Biochemist: The target is an aspartyl/asparaginyl/proline hydroxylase domain-containing protein from a Chloroflexota bacterium.

Target sequence: MTIEKLKHYIDIDRVYTEIDTFVLSEDQFQDQLNDTYLSLQICLQGTDEEMDPYFGSRRMHTDFSEEDFNVFLFPELDYTNAIIYDLKMVRTRIMIMKPKTCLSVHQDPAKRIHIPIETNENCFLMINQYAHHLFADGSAYLCDTTQSHTAINAGLDGNRLHLVGINPEMS

Starting antibody Fv: VH: EVQLQQSGAELVRAGSSVKMSCKASGYKSKFIAFNWVKQRPGQGLEWIGYIYPFQDFTKYNEKFKGKTTLTVDKSSSTAYMQLRSLTSEDSAVYFCARESGNSEVFELAYWGQGTTLTVSS VL: DIQMTQTTSSLSASLGDRVTISCRASQDIYKNLNWYQQKPDGTVKLLIYYASNLQSGVPSRFSGSGSGTDYSLTISNLEQEDIATYFCQQYNSFLITFGGGTKLEIK

Modelled complex:
């Protein structure tokens, strides 16, 4: 079971509007992405001790576990934070991939929940050489990224915007 | 093209302070931290800390707390490191470095040329 | 603190040789390890990230391997431009630490 569509319904337009209003507007994302080569992420959750959104984006195994990242850093995201809470997600990040981008193949320590907010038909999550498209239809997807995987945005114009986090009970 | 241009070599007296700079061009995102690394002559590399421009968050290697202050001017994409109460132990080359923006891993993909600091008695 | 050990501080080899530089972590770092090259003029560049991924623009004669606590950098078909000091670096914890370096010289 590589990809499982969860039963939760998410008003992704509300999620998009909250991010655009309180975190970074679409124009500001584009300006920042023009400076990067692959992708950009902003963590929406921190620890009791660490409120730095950059710190939560770093991969670590010894100082903190992923489930320690459960404190909301952007309290203004009323709806988005409620969805994260309802899905029991921790270390939830905004993740944006530029068009014509392929990330490095790797393995995660735990399965990921993806909530597609903005995507196109040429975006794929590749797991064990099989391509999966995750639709921006208000669904959350449990993805077995503990296997070898990567992400591709083979689109010509248009970013892929997902929320990505972990539910420790589903890992 | 991505470049990190650091300020020139410094010769300063013990007990004083110094402030050096790292200017980013071609890679100015405020969501990518500026990291600082110390290298004493003939020795290895030692991570000092980072500054995250988006919200001016700083994190320091505990060894360097009290010695260093990291700041950033977001409008010019220039990070600064101030060292205070200088001693001969602070004589080193100081590098700034930044990530590529690869959300899947952490790596210091871009390095400045280094700033040589010599502390005299 | 996670200590990174490169027991070989200096290594001599001939042009065309295959060279392996070792790095050991004081605990499992889950492939959260990079390799850097520092040329004699002091310039530093990333070679390998996440234990085995080749950075863009780095020649394919460089490769990385390892897991757990034991990692290595391999240079096949050694060239004159490979004269440098090589550092491993872990990011498994917040406190980033580097190995002591392995200086590579051509005989």

Where is the site?

Structural biologist: Mostly on loops, around Q32–L40, E50–D63 and L103–D108. Every structure and effect here is a prediction, with no binding measurements behind it. H: and L: mark the binder's heavy and light chains, each numbered sequentially; target residues have no prefix.

Biochemist: Take H:K30D with H:K59Y. H:K30 touches Q32, while H:K59 lies against F55 and forms a salt bridge with E50. What affinity change is expected?

Structural biologist: A large decrease, so the start remains the working design. The mutant has no reliable pose. Losing positive charge near acidic E50 may contribute, though either replacement could be responsible.

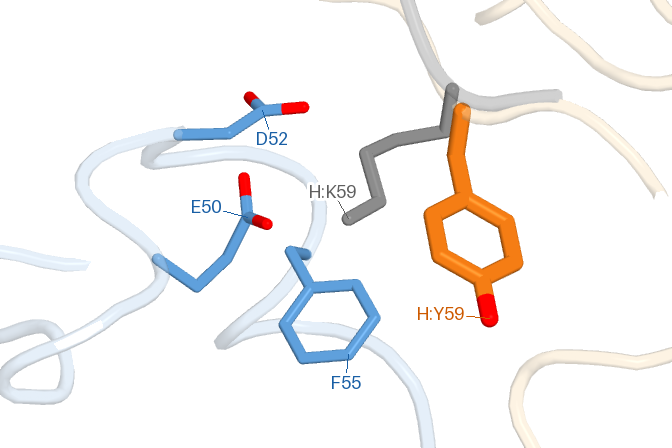
H:K59Y, overlaid on the earlier pose near E50, D52 and F55, with the old side chain gray, the new orange and target residues blue. In every panel, a dashed line is a polar contact in that particular model; some don't hold up in repeat predictions, and the text doesn't count them.

Biochemist: Consider H:I32V, L:N92D and L:L95V. H:I32 has no lasting contact, L:N92 meets H61 through backbone and packing, and L:L95 grazes D63. Would these compromise the hold?

Structural biologist: Unlikely; the predicted hold tightens, and all three enter the working design. Neither valine makes steady contact, but L:D92 hydrogen-bonds to both H61 and T62, and L:I2, L:Q27 and L:S93 also reach T62. Aspartate plausibly suits this loop's hydrogen-bond donors, although its contribution is not isolated.

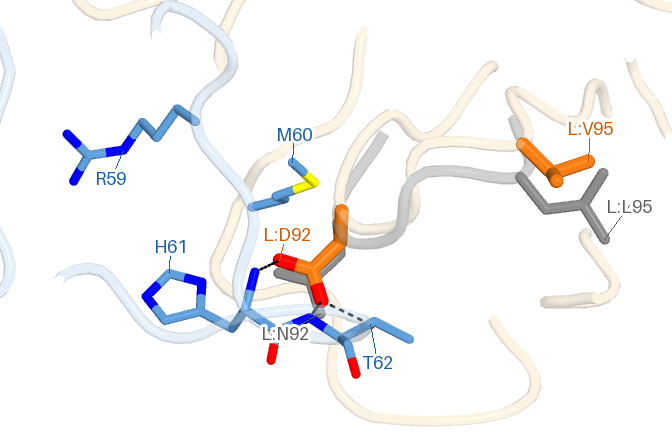
L:N92D and L:L95V beside target residues R59 to T62.

Biochemist: H:Q55 now has no steady partner, and H:S103 hydrogen-bonds to S39. With H:Q55K and H:S103A, is binding tightened or loosened?

Structural biologist: Tightened, by the look of the model, and both are kept. H:K55 stays free, while H:A103 brushes S39, Q41, M95 and L103. Elsewhere, L:N32 and L:F94 gain hydrogen bonds to R59 and R58, and L:S93 loses one to D63. A methyl group may suit that partly nonpolar spot.

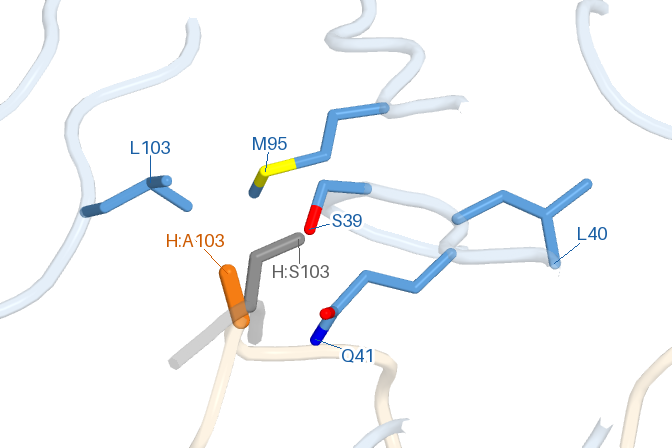
H:S103A among S39, Q41, M95 and L103.

Biochemist: H:F57 rests on M51, D52 and P53, and L:Y30 on H61. What consequence do H:F57E and L:Y30L have?

Structural biologist: Predicted binding becomes much weaker. H:E57 sits near E50 and D52, L:L30 loses contact, and the pose shifts, costing H:Y50 its bond to D52. Charge repulsion and lost aromatic packing are likely causes.

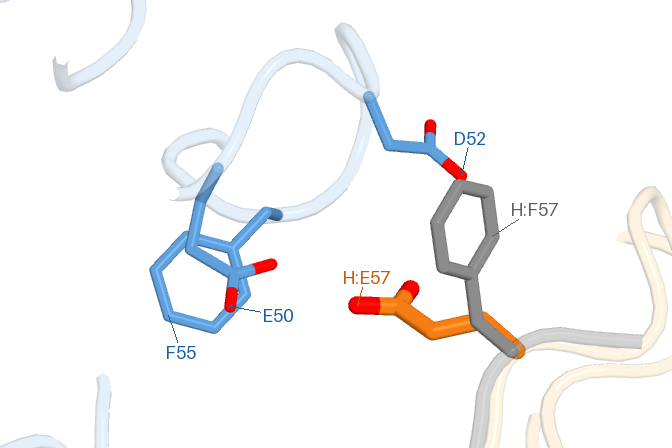
H:F57E near E50, D52 and F55, with the old binder overlaid on the new pose.

Biochemist: H:N102 touches L38 and hydrogen-bonds to S104, beside the lightly contacting H:A103. Do H:N102F and H:A103L improve on the working design's affinity?

Structural biologist: No, expected affinity is far poorer, and no dependable pose emerges. Enlarging both may crowd the tip of CDR-H3, and phenylalanine's side chain cannot hydrogen-bond to S104.

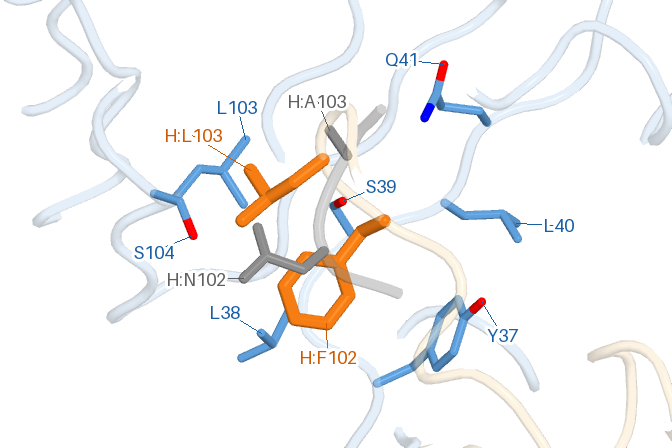
H:N102F and H:A103L, overlaid on the earlier pose near L38, S39, L103 and S104.

Biochemist: H:F31 nestles against L24, Q32 and I42, H:S100 pairs backbones with L38, and L:I96 grazes R58. What change is expected from H:F31L, H:S100W and L:I96D?

Structural biologist: A large drop in affinity. H:L31 moves to Q28 and F29, H:W100 only skims Y37, and L:D96 finds no partner. H:E99 gains a salt bridge with R58, but the backbone bonds to L38 and S39 disappear. I suspect both that loss and the vacated hydrophobic patch matter.

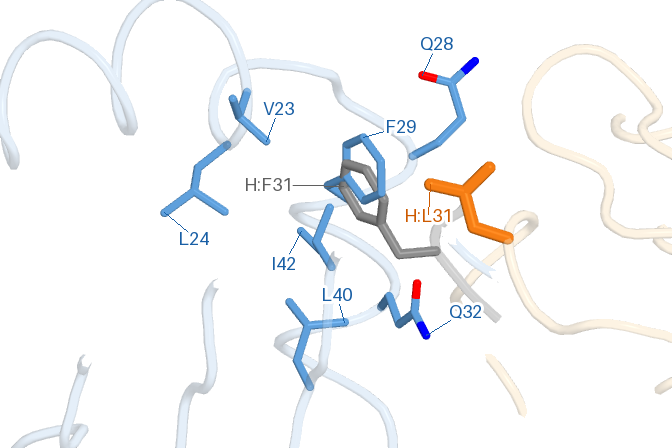
H:F31L with L24, Q28, F29, Q32 and I42.

Biochemist: H:Y50 hydrogen-bonds to D52 and leans on Y54, H:F57 covers M51 to P53, and L:S93 touches T62. Would H:Y50F, H:F57H and L:S93R compromise the hold?

Structural biologist: Yes, probably severely. The model cannot place this mutant with confidence. Removing the hydroxyl facing D52 and putting a smaller, polar ring at H:57 could each weaken the grip.

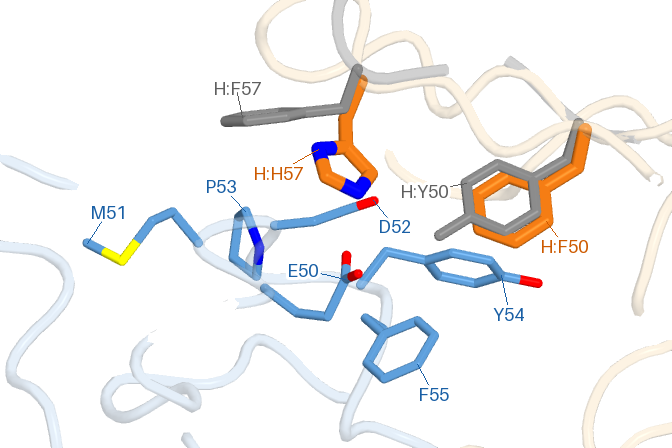
H:Y50F and H:F57H, overlaid on the earlier pose along E50 to F55.

Biochemist: Now H:Y50F comes with H:Y27K and H:E99I. H:Y27 contacts D35 and Y37, and H:E99 hydrogen-bonds to Y54. Tightened or loosened?

Structural biologist: Greatly loosened, the prediction suggests, with no settled pose. The side-chain hydrogen bonds to D52 and Y54 both become impossible, which may explain it. H:Y50F never appears alone, so its own cost is uncertain.

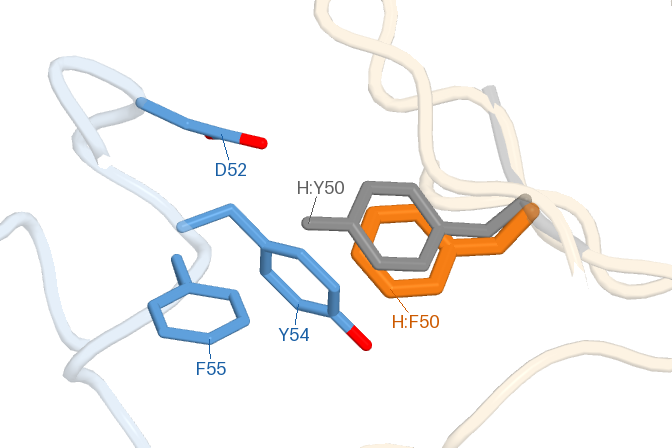
H:Y50F, overlaid on the earlier pose beside D52, Y54 and F55.

Biochemist: H:S100 meets L38 through its backbone, and the framework residue L:Y49 hydrogen-bonds to S104. What do H:S100I and L:Y49I do?

Structural biologist: Computed binding becomes stronger, and both join the working design. H:I100 keeps the backbone bond and adds nonpolar contact with L38, as might suit a β-branched residue in an extended backbone. L:I49 hardly reaches S104, but H:N102 and L:N53 gain bonds to the backbone of S104 and V105, while L:N32 loses its bond to R59. The credit cannot be divided.

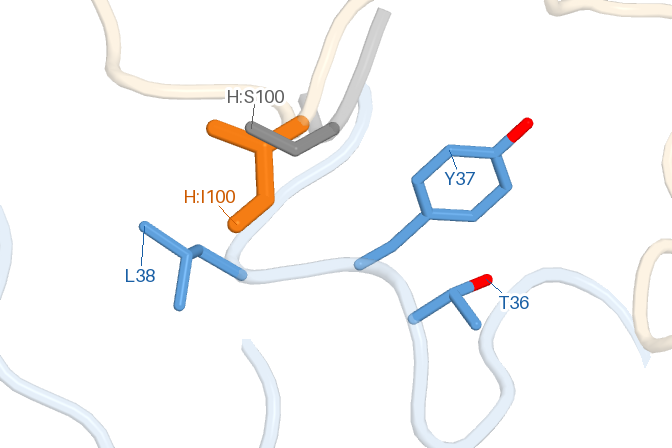
H:S100I beside T36, Y37 and L38.

Biochemist: H:Y52 lies against P53 and Y54, and L:Q27 hydrogen-bonds to T62. Do H:Y52T and L:Q27T give better affinity?

Structural biologist: No, far poorer in the prediction. H:T52 retains only Y54, L:T27 loses T62, and H:F57 comes off P53. Threonine is probably too short for either job.

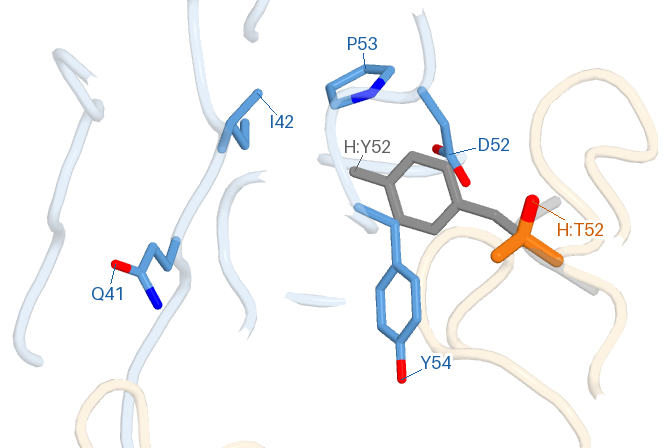
H:Y52T near D52, P53 and Y54.

Biochemist: H:Y52, H:F57 and H:E99 together grip M51 to Y54. What affinity change is expected with H:Y52M, H:F57Y and H:E99S?

Structural biologist: A steep decrease, with no trustworthy pose to inspect. Losing the ring at H:52 and the reach of H:E99 could release Y54. Even the modest H:F57Y cannot be cleared of blame.

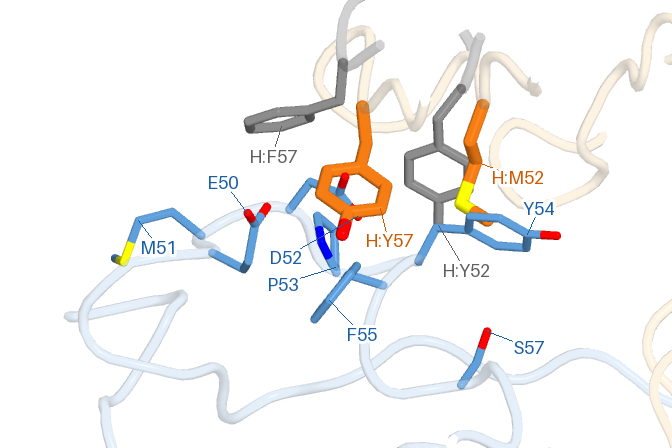
H:Y52M and H:F57Y, overlaid on the earlier pose near M51 to Y54.

Biochemist: Take H:Y52S, H:I100F and L:I49V, where the old residues touch P53 and Y54, L38, and, faintly, S104, respectively. Would the hold suffer?

Structural biologist: Yes, it likely weakens. H:S52 only brushes D52 and Y54, and L:V49 still grazes S104. H:F100 contacts Y37 and gives up the L38 backbone bond, much as tryptophan did, suggesting that large rings fit poorly there.

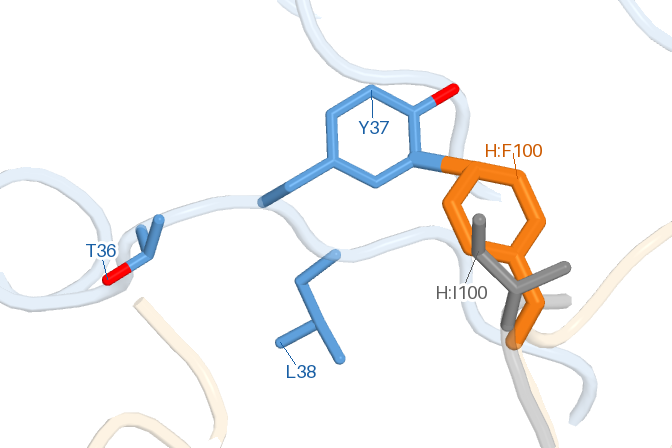
H:I100F beside T36, Y37 and L38.

Biochemist: L:N32 skims R59 and H61, L:D92 bonds to H61 and T62, and L:F94 touches F55, R58 and D63. With L:N32D, L:D92Y and L:F94I, is binding tighter or looser?

Structural biologist: Seemingly neither in the model, so the working design stands. L:D32 gains a salt bridge with R59, and L:I94 adds M60 but loses D63. L:Y92 keeps H61, while contacts with T62 fall away. Gains and losses may cancel.

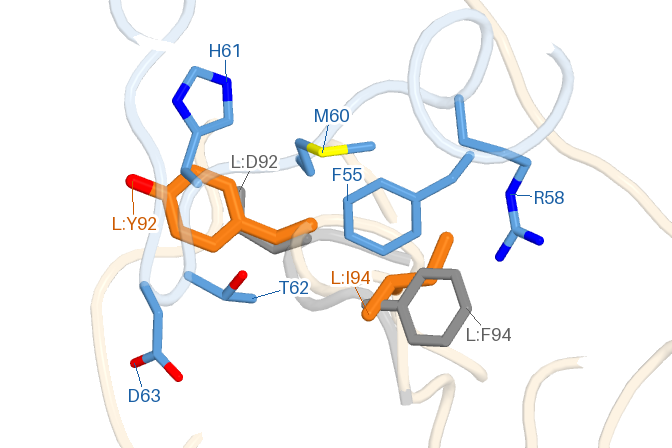
L:D92Y and L:F94I near F55, R58, M60, H61 and T62.

Biochemist: H:F57 covers M51 to P53, and H:Y110 just reaches T36. What follows from H:F57W and H:Y110F?

Structural biologist: Predicted binding is essentially unchanged, and neither is kept. H:W57 covers the same residues, H:F110 settles against T36, and H:Y27 picks up L33. A broad, mostly nonpolar ring seems sufficient at H:57.

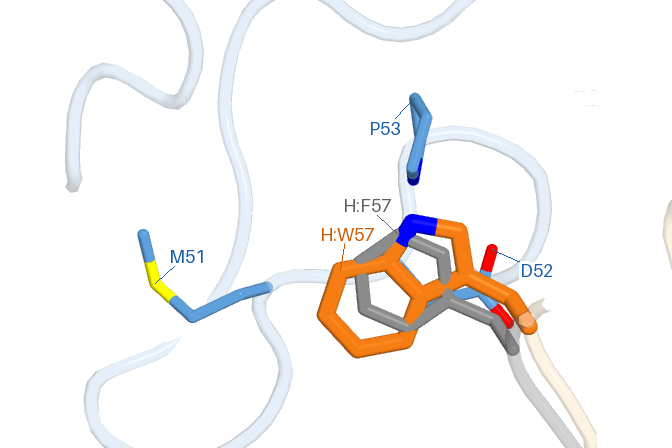
H:F57W against M51, D52 and P53.

Biochemist: Which design is best overall?

Structural biologist: The one carrying H:I32V, H:Q55K, H:S100I, H:S103A, L:Y49I, L:N92D and L:L95V. Its modelled interface is confident, and it is predicted to bind far better than the start.

Its sequence: VH: EVQLQQSGAELVRAGSSVKMSCKASGYKSKFVAFNWVKQRPGQGLEWIGYIYPFKDFTKYNEKFKGKTTLTVDKSSSTAYMQLRSLTSEDSAVYFCAREIGNAEVFELAYWGQGTTLTVSS VL: DIQMTQTTSSLSASLGDRVTISCRASQDIYKNLNWYQQKPDGTVKLLIIYASNLQSGVPSRFSGSGSGTDYSLTISNLEQEDIATYFCQQYDSFVITFGGGTKLEIK

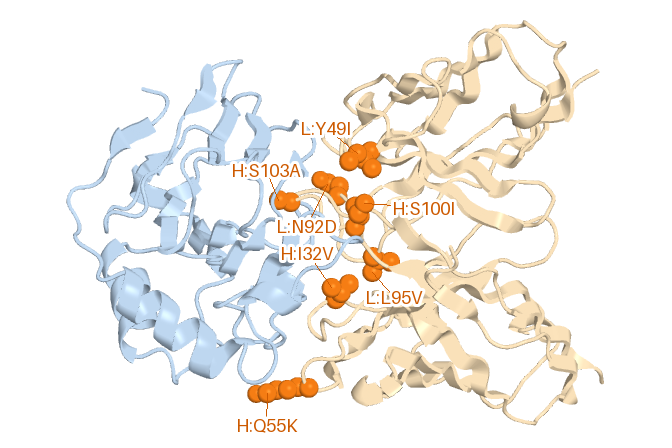
The whole final complex, with the target pale blue, the binder pale orange and side chains that differ from the start as orange spheres.

Biochemist: So what does this target want?

Structural biologist: The predictions favor an aromatic clasp around M51 to Y54, with tyrosines at H:50 and H:52 and phenylalanine or tryptophan at H:57. H:E99 hydrogen-bonds to Y54, H:K59 pairs with E50, and H:F31 covers L24, L40 and I42.

In CDR-H3, they favor backbone bonds to L38 and S39, with isoleucine at H:100 followed by compact residues. H:E104 pairs with R91, R93 and R112, though it was never varied. The light chain holds H61 and T62 through L:D92 and L:Q27, and tolerates some exchange.

They argue against negative charge near E50 and D52, losing the ring at H:52, and bulk at H:100, H:102 or H:103. Since the replacements came in groups, each single-position preference remains an inference.